Designing a nanobody against NirD

The target is NirD, the small subunit of a bacterial nitrite reductase: MPKQWEKIANVDELIQGKGKAFTIKGKNIAVFWLEEAYYGIENACYHQGAPIDDGDVKDCIVTCPAHSWKFDLKTGECTRDDSIVMKTYPVKVEAGDVKILI

The starting binder is a 116-residue nanobody: QVQLVESGGGLVQPGGRLRLSCAASGFTFTIQVMQWYRQSPGTERELVAAIFSKNGETDYGDSVKGRFTISRDNAKTTVYLEMNSLKPEDTATYYCSAFAGREFYWGRGTQVTVSS

Predicted complex (target, then binder):
């Protein structure tokens, strides 16, 4: 099946500068609202599946709370080694609906 | 066959020093990160230090910053943990870990005891 835009939430469920976890199609995804943009990344850090949605964010870089590895929310790449990559998902907001391409 | 072998643990007085070593062998993938974790009985395993092979950058747990130093040899098969200003709270089993082939590998651990 081709990927489709799926509504996962109302925009009121997001907090500026913070992540929130959503489960859709059997996947747990962290969604971040940063300034005027939205980012989706798989919500399980390599280290024991630590939840990335709890991570601190600075300059679109999220820090894994369990192991302090840092990932670029735009690309999913670890800042220390770009061959270590978490899956990302496009996110948009339309008419108050948070949608993810999945 | 993959092995991580820790050594250098022991009994030391508060304020003392120890150097742990971890020798890696048998890996078929490039080791991307080598790490030290520790665990006391009844607690969860916690990160102590990490070193990334690509650029040698390091990260430390908050409780050990400024006191512990992670390093590696030139062949990048042995990682060290220099432990200074040791406290009773540092008493734990210390585990070497490697990230390679998108998997974590663990050593059997070495005991560090800080006591009078």
């Amino acid at each position: 099946m081709p990927k489709q835009w799926e509504k996962i939430a109302n925009v009121d469920e997001l907090i500026q500068g913070k992540g929130k976890a959503f489960t859709i199609k059997g996947k747990n995804i962290a969604v971040f609202w940063l300034e005027e943009a939205y980012y989706g990344i798989e919500n399980a850090c390599y280290h024991q599946g630590a939840p990335i949605d709890d991570g601190d964010v600075k300059d679109c870089i999220v820090t894994c709370p369990a192991h302090s590895w840092k990932f670029d929310l735009k690309t999913g790449e670890c800042t220390r080694d770009d061959s270590i990559v978490m899956k990302t998902y496009p996110v948009k907001v339309e008419a108050g609906d948070v949608k993810i391409l999945i | 066959q993959v092995q991580l072998v820790e050594s250098g643990g022991g009994l030391v007085q508060p304020g003392g020093r120890l150097r742990l070593s971890c020798a890696a062998s048998g890996f078929t993938f490039t080791i991307q990160v080598m790490q030290w974790y520790r665990q006391s009985p009844g607690t969860e395993r916690e990160l102590v230090a990490a070193i990334f092979s690509k650029n040698g950058e390091t990260d430390y747990g908050d409780s050990v910053k400024g006191r512990f130093t992670i390093s590696r040899d030139n062949a990048k098969t042995t990682v060290y943990l220099e432990m200074n200003s040791l406290k009773p709270e540092d008493t734990a089993t210390y585990y070497c870990s490697a990230f390679a082939g998108r998997e974590f590998y663990w050593g059997r651990g070495t005991q560090v005891t800080v006591s009078s």

The target site comprises strand residues Ser68 and Trp69 and loop residues Tyr46 to Gln48, His67, and Cys78 to Ile84. Numbering is sequential along each chain. Every structure and binding effect here is computed, not measured. Each candidate is compared with the parent sequence, the best design so far, which initially has no reliable pose on the target.

1. How does V33Y alter the interaction with the target? Result: The predicted interaction is diminished. A large phenol replaces a small branched side chain in CDR1, the first binding loop. Neither version docks convincingly, so contacts cannot explain the loss.

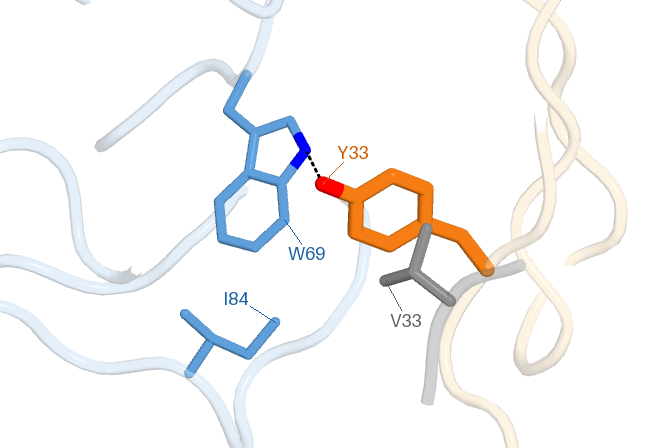
V33Y near target Trp69 and Ile84, with the old side chain gray, the new one orange and target residues blue. Each close-up shows one of several predicted models, with close polar atoms joined by dashes; the text counts only contacts that most of the models share.

2. How does the Q32Y candidate bind compared with the parent sequence? Result: It is predicted to bind more weakly. This CDR1 substitution trades a flexible amide for an aromatic ring, again without a dependable pose to interpret.

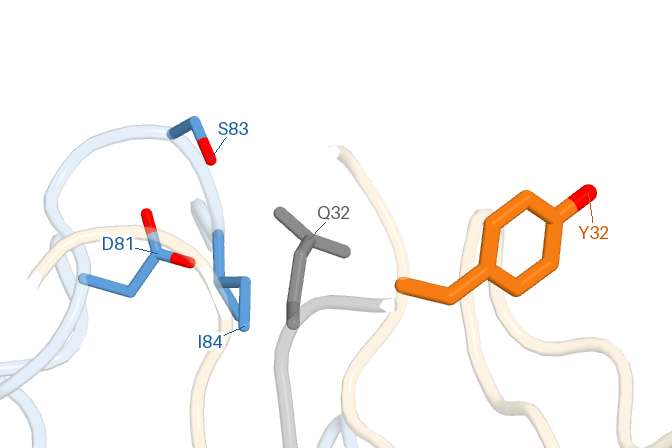
Q32Y near target Asp81, Ser83 and Ile84.

3. What does N55L do to recognition of the target? Result: Predicted recognition looks essentially the same. Making this polar CDR2 residue hydrophobic leaves the binder's placement unresolved, and Asn55 stays.

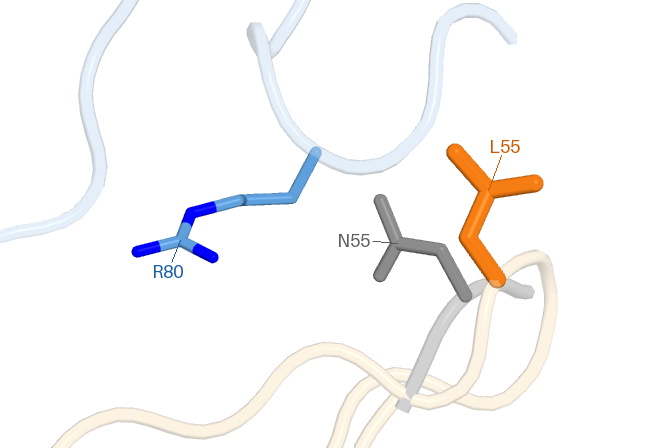
N55L near target Arg80.

4. Does D59R+F99I+F104L compromise recognition? Result: Yes, predicted recognition is compromised. The candidate reverses a CDR2 charge and removes two CDR3 rings. With no settled pose, the cause is unclear.

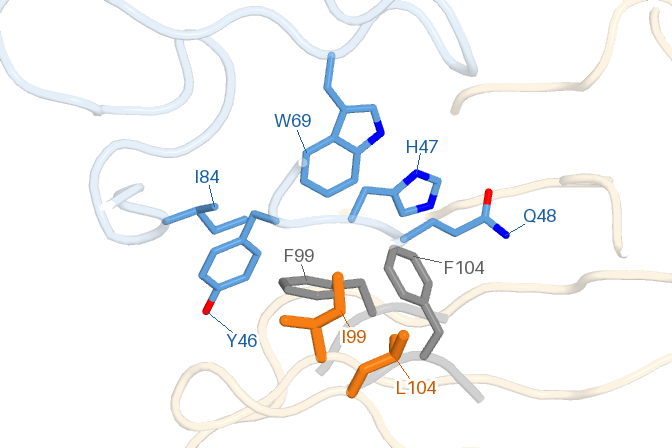
F99I and F104L near target Tyr46, His47, Gln48, Trp69 and Ile84.

5. Does K54E leave affinity intact? Result: No, predicted affinity drops. A positive CDR2 side chain becomes negative, but neither pose is secure enough to identify a partner. The starting design remains the parent sequence.

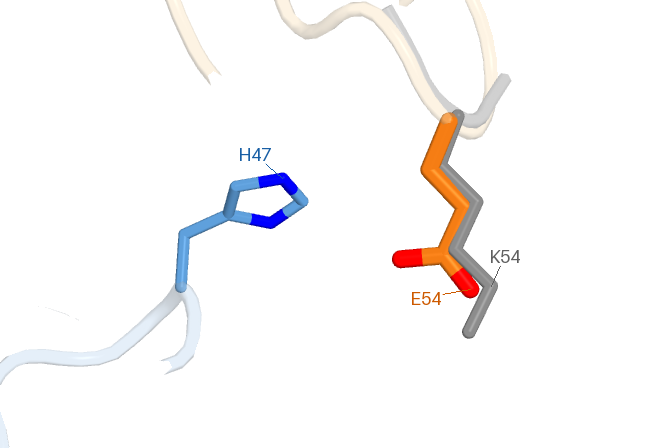
K54E near target His47, with the old binder laid onto the new pose.

6. Which binds more tightly, the F52W candidate or the parent sequence? Result: The candidate, by prediction. A credible pose appears, with the binder's Trp52 in CDR2 resting against target Trp69, Cys78, Arg80, Asp81 and Ile84. Tryptophan's broader ring probably spans this patch better than phenylalanine's, meeting both aromatic surface and the nonpolar parts of charged residues. F52W is carried forward.

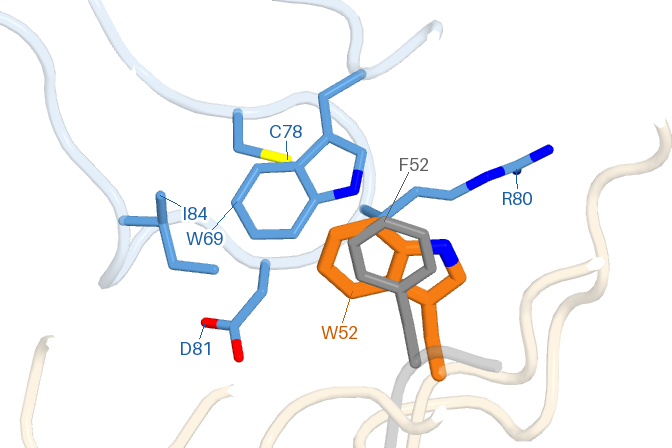
F52W with target Trp69, Cys78, Arg80, Asp81 and Ile84.

7. How does D59Y alter the interaction? Result: The predicted interaction is greatly diminished. The binder's Asp59 in CDR2 forms a salt bridge with target Arg80, which neutral tyrosine cannot replace. The pose becomes uncertain, suggesting that this charge pair helps hold it.

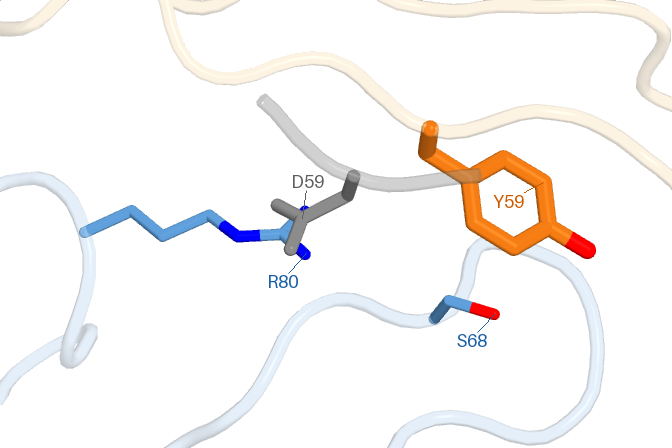
D59Y near target Ser68 and Arg80.

8. How does the F99L candidate bind compared with the parent sequence? Result: It is expected to bind more weakly. The binder's Phe99 in CDR3 lies against target Tyr46, Trp69 and Ile84, while the leucine version has no clear placement. Leucine is hydrophobic too, so the size and flat face of the ring probably matter.

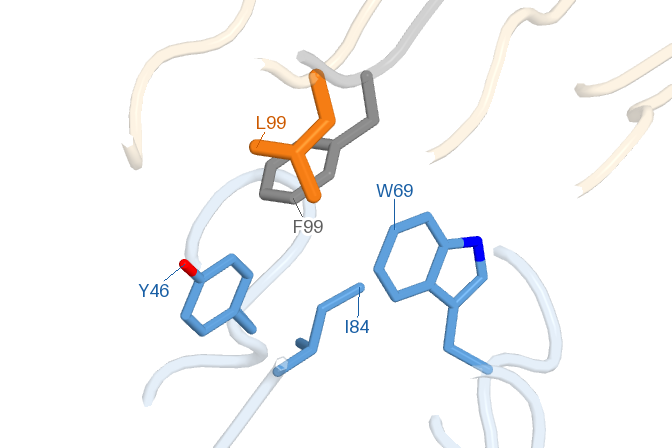
F99L near target Tyr46, Trp69 and Ile84.

9. What does E57D+G101L+F104E do to recognition? Result: Predicted recognition improves. In CDR2, the shorter Asp57 keeps glutamate's packing and salt bridge with target Arg80. In CDR3, neither Gly101 nor Leu101 touches the target consistently. The binder's Phe104 lies against target Tyr46, His47 and Trp69, whereas Glu104 hydrogen-bonds to His47.

Elsewhere, the binder's Phe99 gains contact with target His47, its Gln32 loses hydrogen bonds to target Asp81 and Ser83, and its Gln35 loses one to target Trp69. An acid plausibly suits the histidine, but no single substitution can take the credit. All three are carried forward.

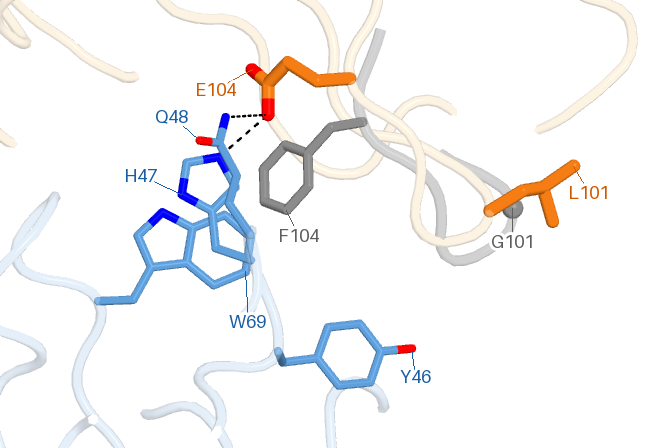
F104E and G101L with target Tyr46, His47, Gln48 and Trp69.

10. Does K54N+D59Y+R102Y compromise recognition? Result: Yes, severely, in the prediction. In the parent sequence, Lys54 touches target Asp81 and forms a salt bridge with Asp82, Asp59 pairs with target Arg80, and Arg102 in CDR3 leans on target Tyr46. The candidate removes all three charges and loses its defined pose. D59Y is already costly alone, so the others' share is unknown.

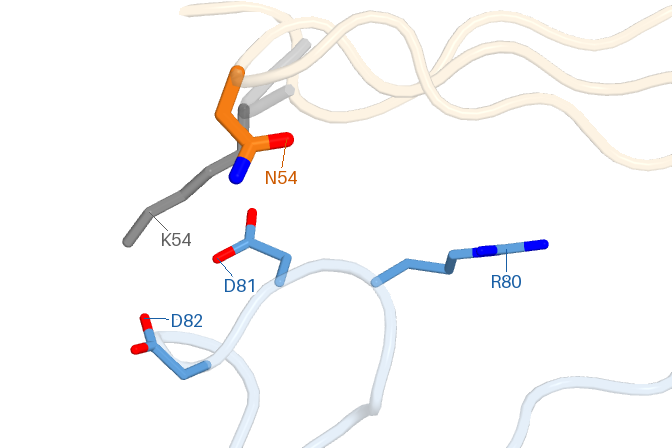
K54N near target Arg80, Asp81 and Asp82, with the candidate laid onto the earlier design's pose.

11. Does Q32S leave affinity intact? Result: Predicted affinity actually increases. The binder's Gln32 rests against target Ile84, whereas Ser32 hydrogen-bonds to target Asp81. The binder's framework residue Leu47 also gains contact with target His67, and its Arg102 gains a hydrogen bond to target Tyr46. A short hydroxyl side chain may reach the acid while letting the surfaces settle together. Q32S joins the parent sequence.

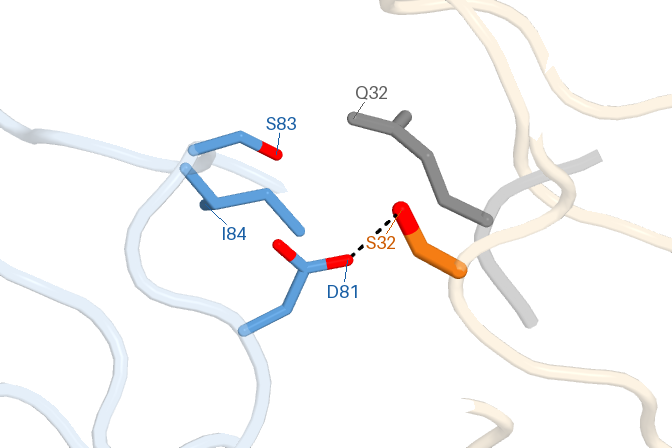
Q32S with target Asp81, Ser83 and Ile84.

12. Which binds more tightly, the W52F candidate or the parent sequence? Result: The parent sequence, by a wide predicted margin. The binder's Trp52 covers target Trp69, Cys78, Arg80 and Asp81, and restoring phenylalanine leaves no trustworthy pose. The intervening gains apparently still depend on the larger ring.

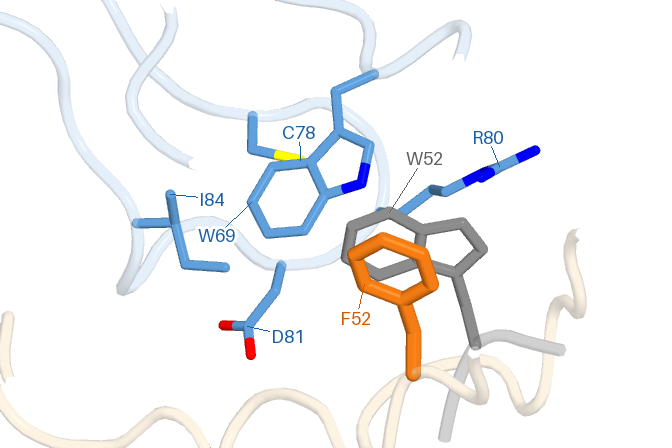
W52F near target Trp69, Cys78, Arg80, Asp81 and Ile84.

13. How does V33T+K54E+F99G alter the interaction? Result: The predicted interaction is sharply diminished. The binder's Val33 touches target Trp69, its Phe99 meets target Tyr46, His47 and Trp69, and its Lys54 now forms salt bridges with both Asp81 and Asp82 of the target. Threonine adds polarity, glycine removes the ring, and glutamate should repel the acids. Any of these could explain why the candidate no longer docks clearly.

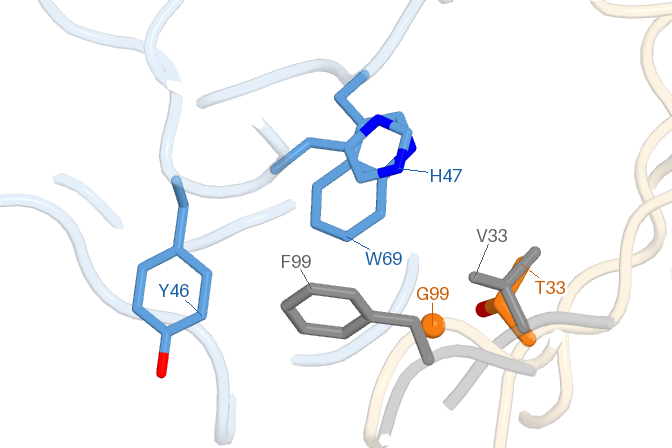
F99G and V33T near target Tyr46, His47 and Trp69, with the candidate laid onto the earlier design's pose.

14. How does the S32A+D59L+F99Y candidate bind compared with the parent sequence? Result: It is predicted to bind far more weakly. Alanine lacks the hydroxyl that bonds to target Asp81, leucine lacks the charge that pairs with target Arg80, and tyrosine adds a hydroxyl to the ring beside target Tyr46, His47 and Trp69. No firm pose remains, and the three effects cannot be separated.

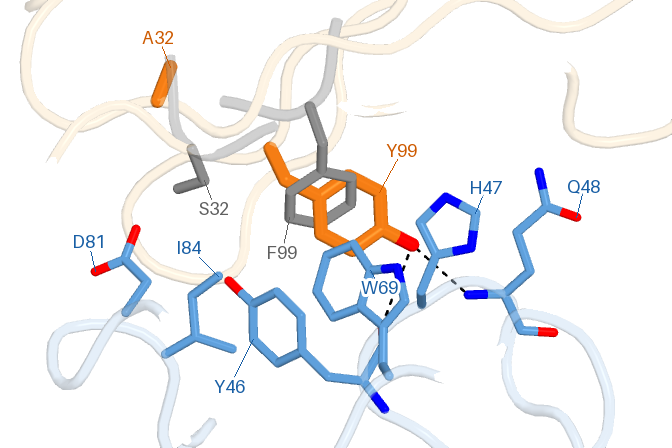
F99Y and S32A near target Tyr46, His47, Trp69 and Asp81.

15. What does K54Y do to recognition? Result: Predicted recognition suffers badly. Tyrosine cannot reproduce the salt bridges from the binder's Lys54 to target Asp81 and Asp82, and the pose becomes unreliable. This lone substitution suggests that the acidic loop favors a flexible positive side chain over a neutral ring.

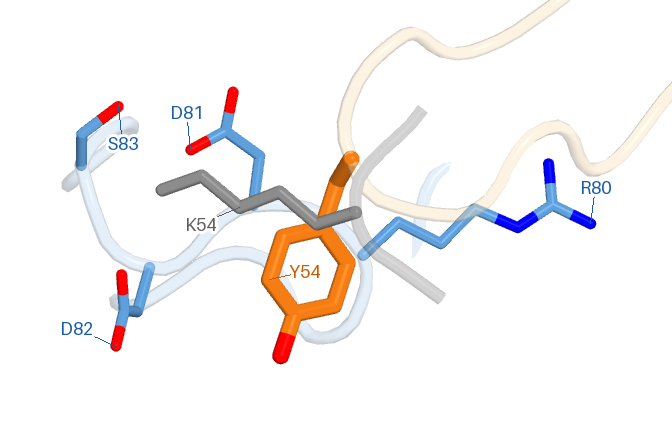
K54Y near target Arg80, Asp81, Asp82 and Ser83.

16. Does K54W+R102F+E104D compromise recognition? Result: Yes, predicted recognition is heavily compromised. Tryptophan removes the charge facing target Asp81 and Asp82, and phenylalanine cannot make Arg102's side-chain hydrogen bonds beside target Tyr46. The binder's Glu104 now bonds to target His47 and Gln48, which the shorter aspartate may not reach. The candidate lacks a convincing pose, so these explanations remain tentative.

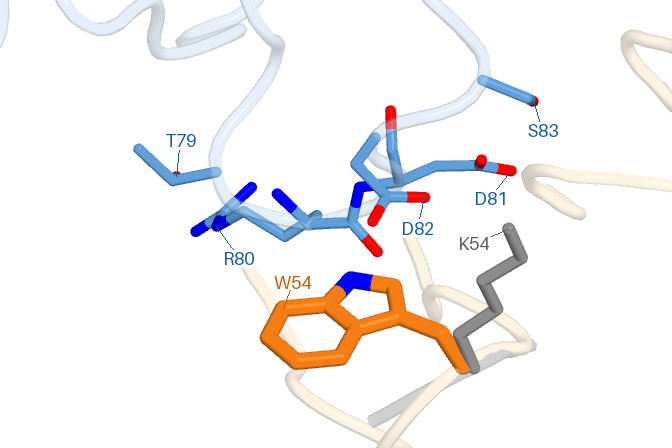
K54W near target Arg80, Asp81 and Asp82, with the candidate laid onto the earlier design's pose.

17. Does K54R+D59L+F99Y leave affinity intact? Result: No, predicted affinity drops steeply, and the placement is again uncertain. Arginine preserves the positive charge facing target Asp81 and Asp82, but leucine forfeits the salt bridge to target Arg80, and tyrosine alters the ring beside target Trp69. D59L+F99Y also appears in candidate 14, so that pair may be responsible, leaving arginine's suitability open.

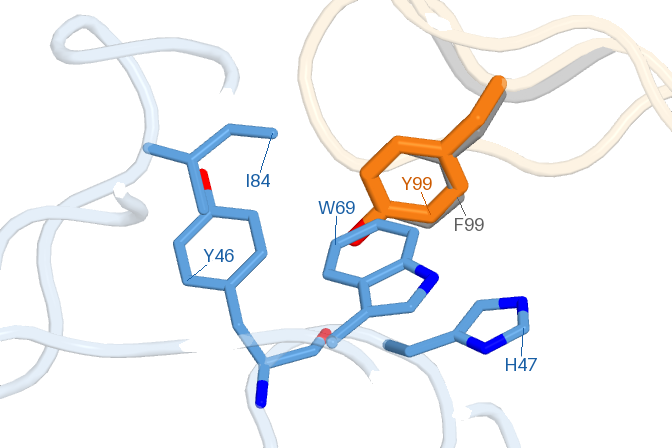
F99Y near target Tyr46, His47, Trp69 and Ile84, with the candidate laid onto the earlier design's pose.

The best design overall is candidate 11, carrying Q32S+F52W+E57D+G101L+F104E. It is predicted to bind far better than the starting binder, with moderate confidence in the modelled interface.

Its sequence is: QVQLVESGGGLVQPGGRLRLSCAASGFTFTISVMQWYRQSPGTERELVAAIWSKNGDTDYGDSVKGRFTISRDNAKTTVYLEMNSLKPEDTATYYCSAFALREEYWGRGTQVTVSS

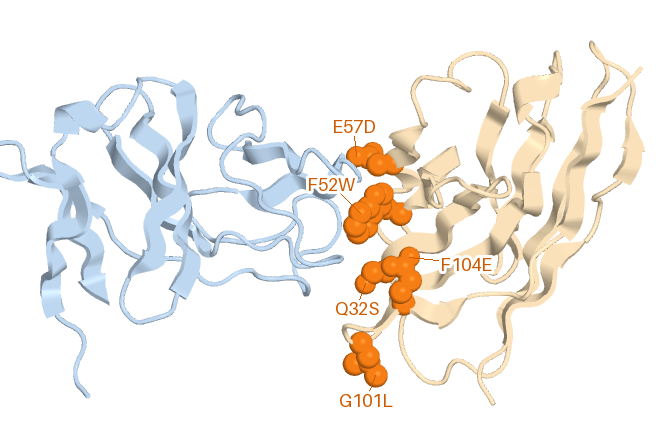
The final complex, with the target pale blue, the binder pale orange and side chains that differ from the start as orange spheres.

What does NirD want from a binder? The predictions favor aromatic packing around target Trp69, bordered by matched charges. Tryptophan at binder position 52 has the clearest support, and phenylalanine is preferred at 99. The binder's Val33 also touches Trp69, while its framework residues Tyr37 and Leu47 meet target His67.

Around that core, the predictions favor lysine at binder position 54 for target Asp81 and Asp82, aspartate at 59 for target Arg80, and a small hydrogen-bonding serine at 32 for Asp81. The binder's Asp57 also pairs with Arg80, its Arg102 bonds to target Tyr46, and its Glu104 bonds to target His47 and Gln48, although none of these three is tested alone.

The predictions argue against shrinking the rings at binder positions 52 and 99, against tyrosine at 32 or 33 (tried only in the starting binder), and against neutralizing or reversing the charges at 54 and 59.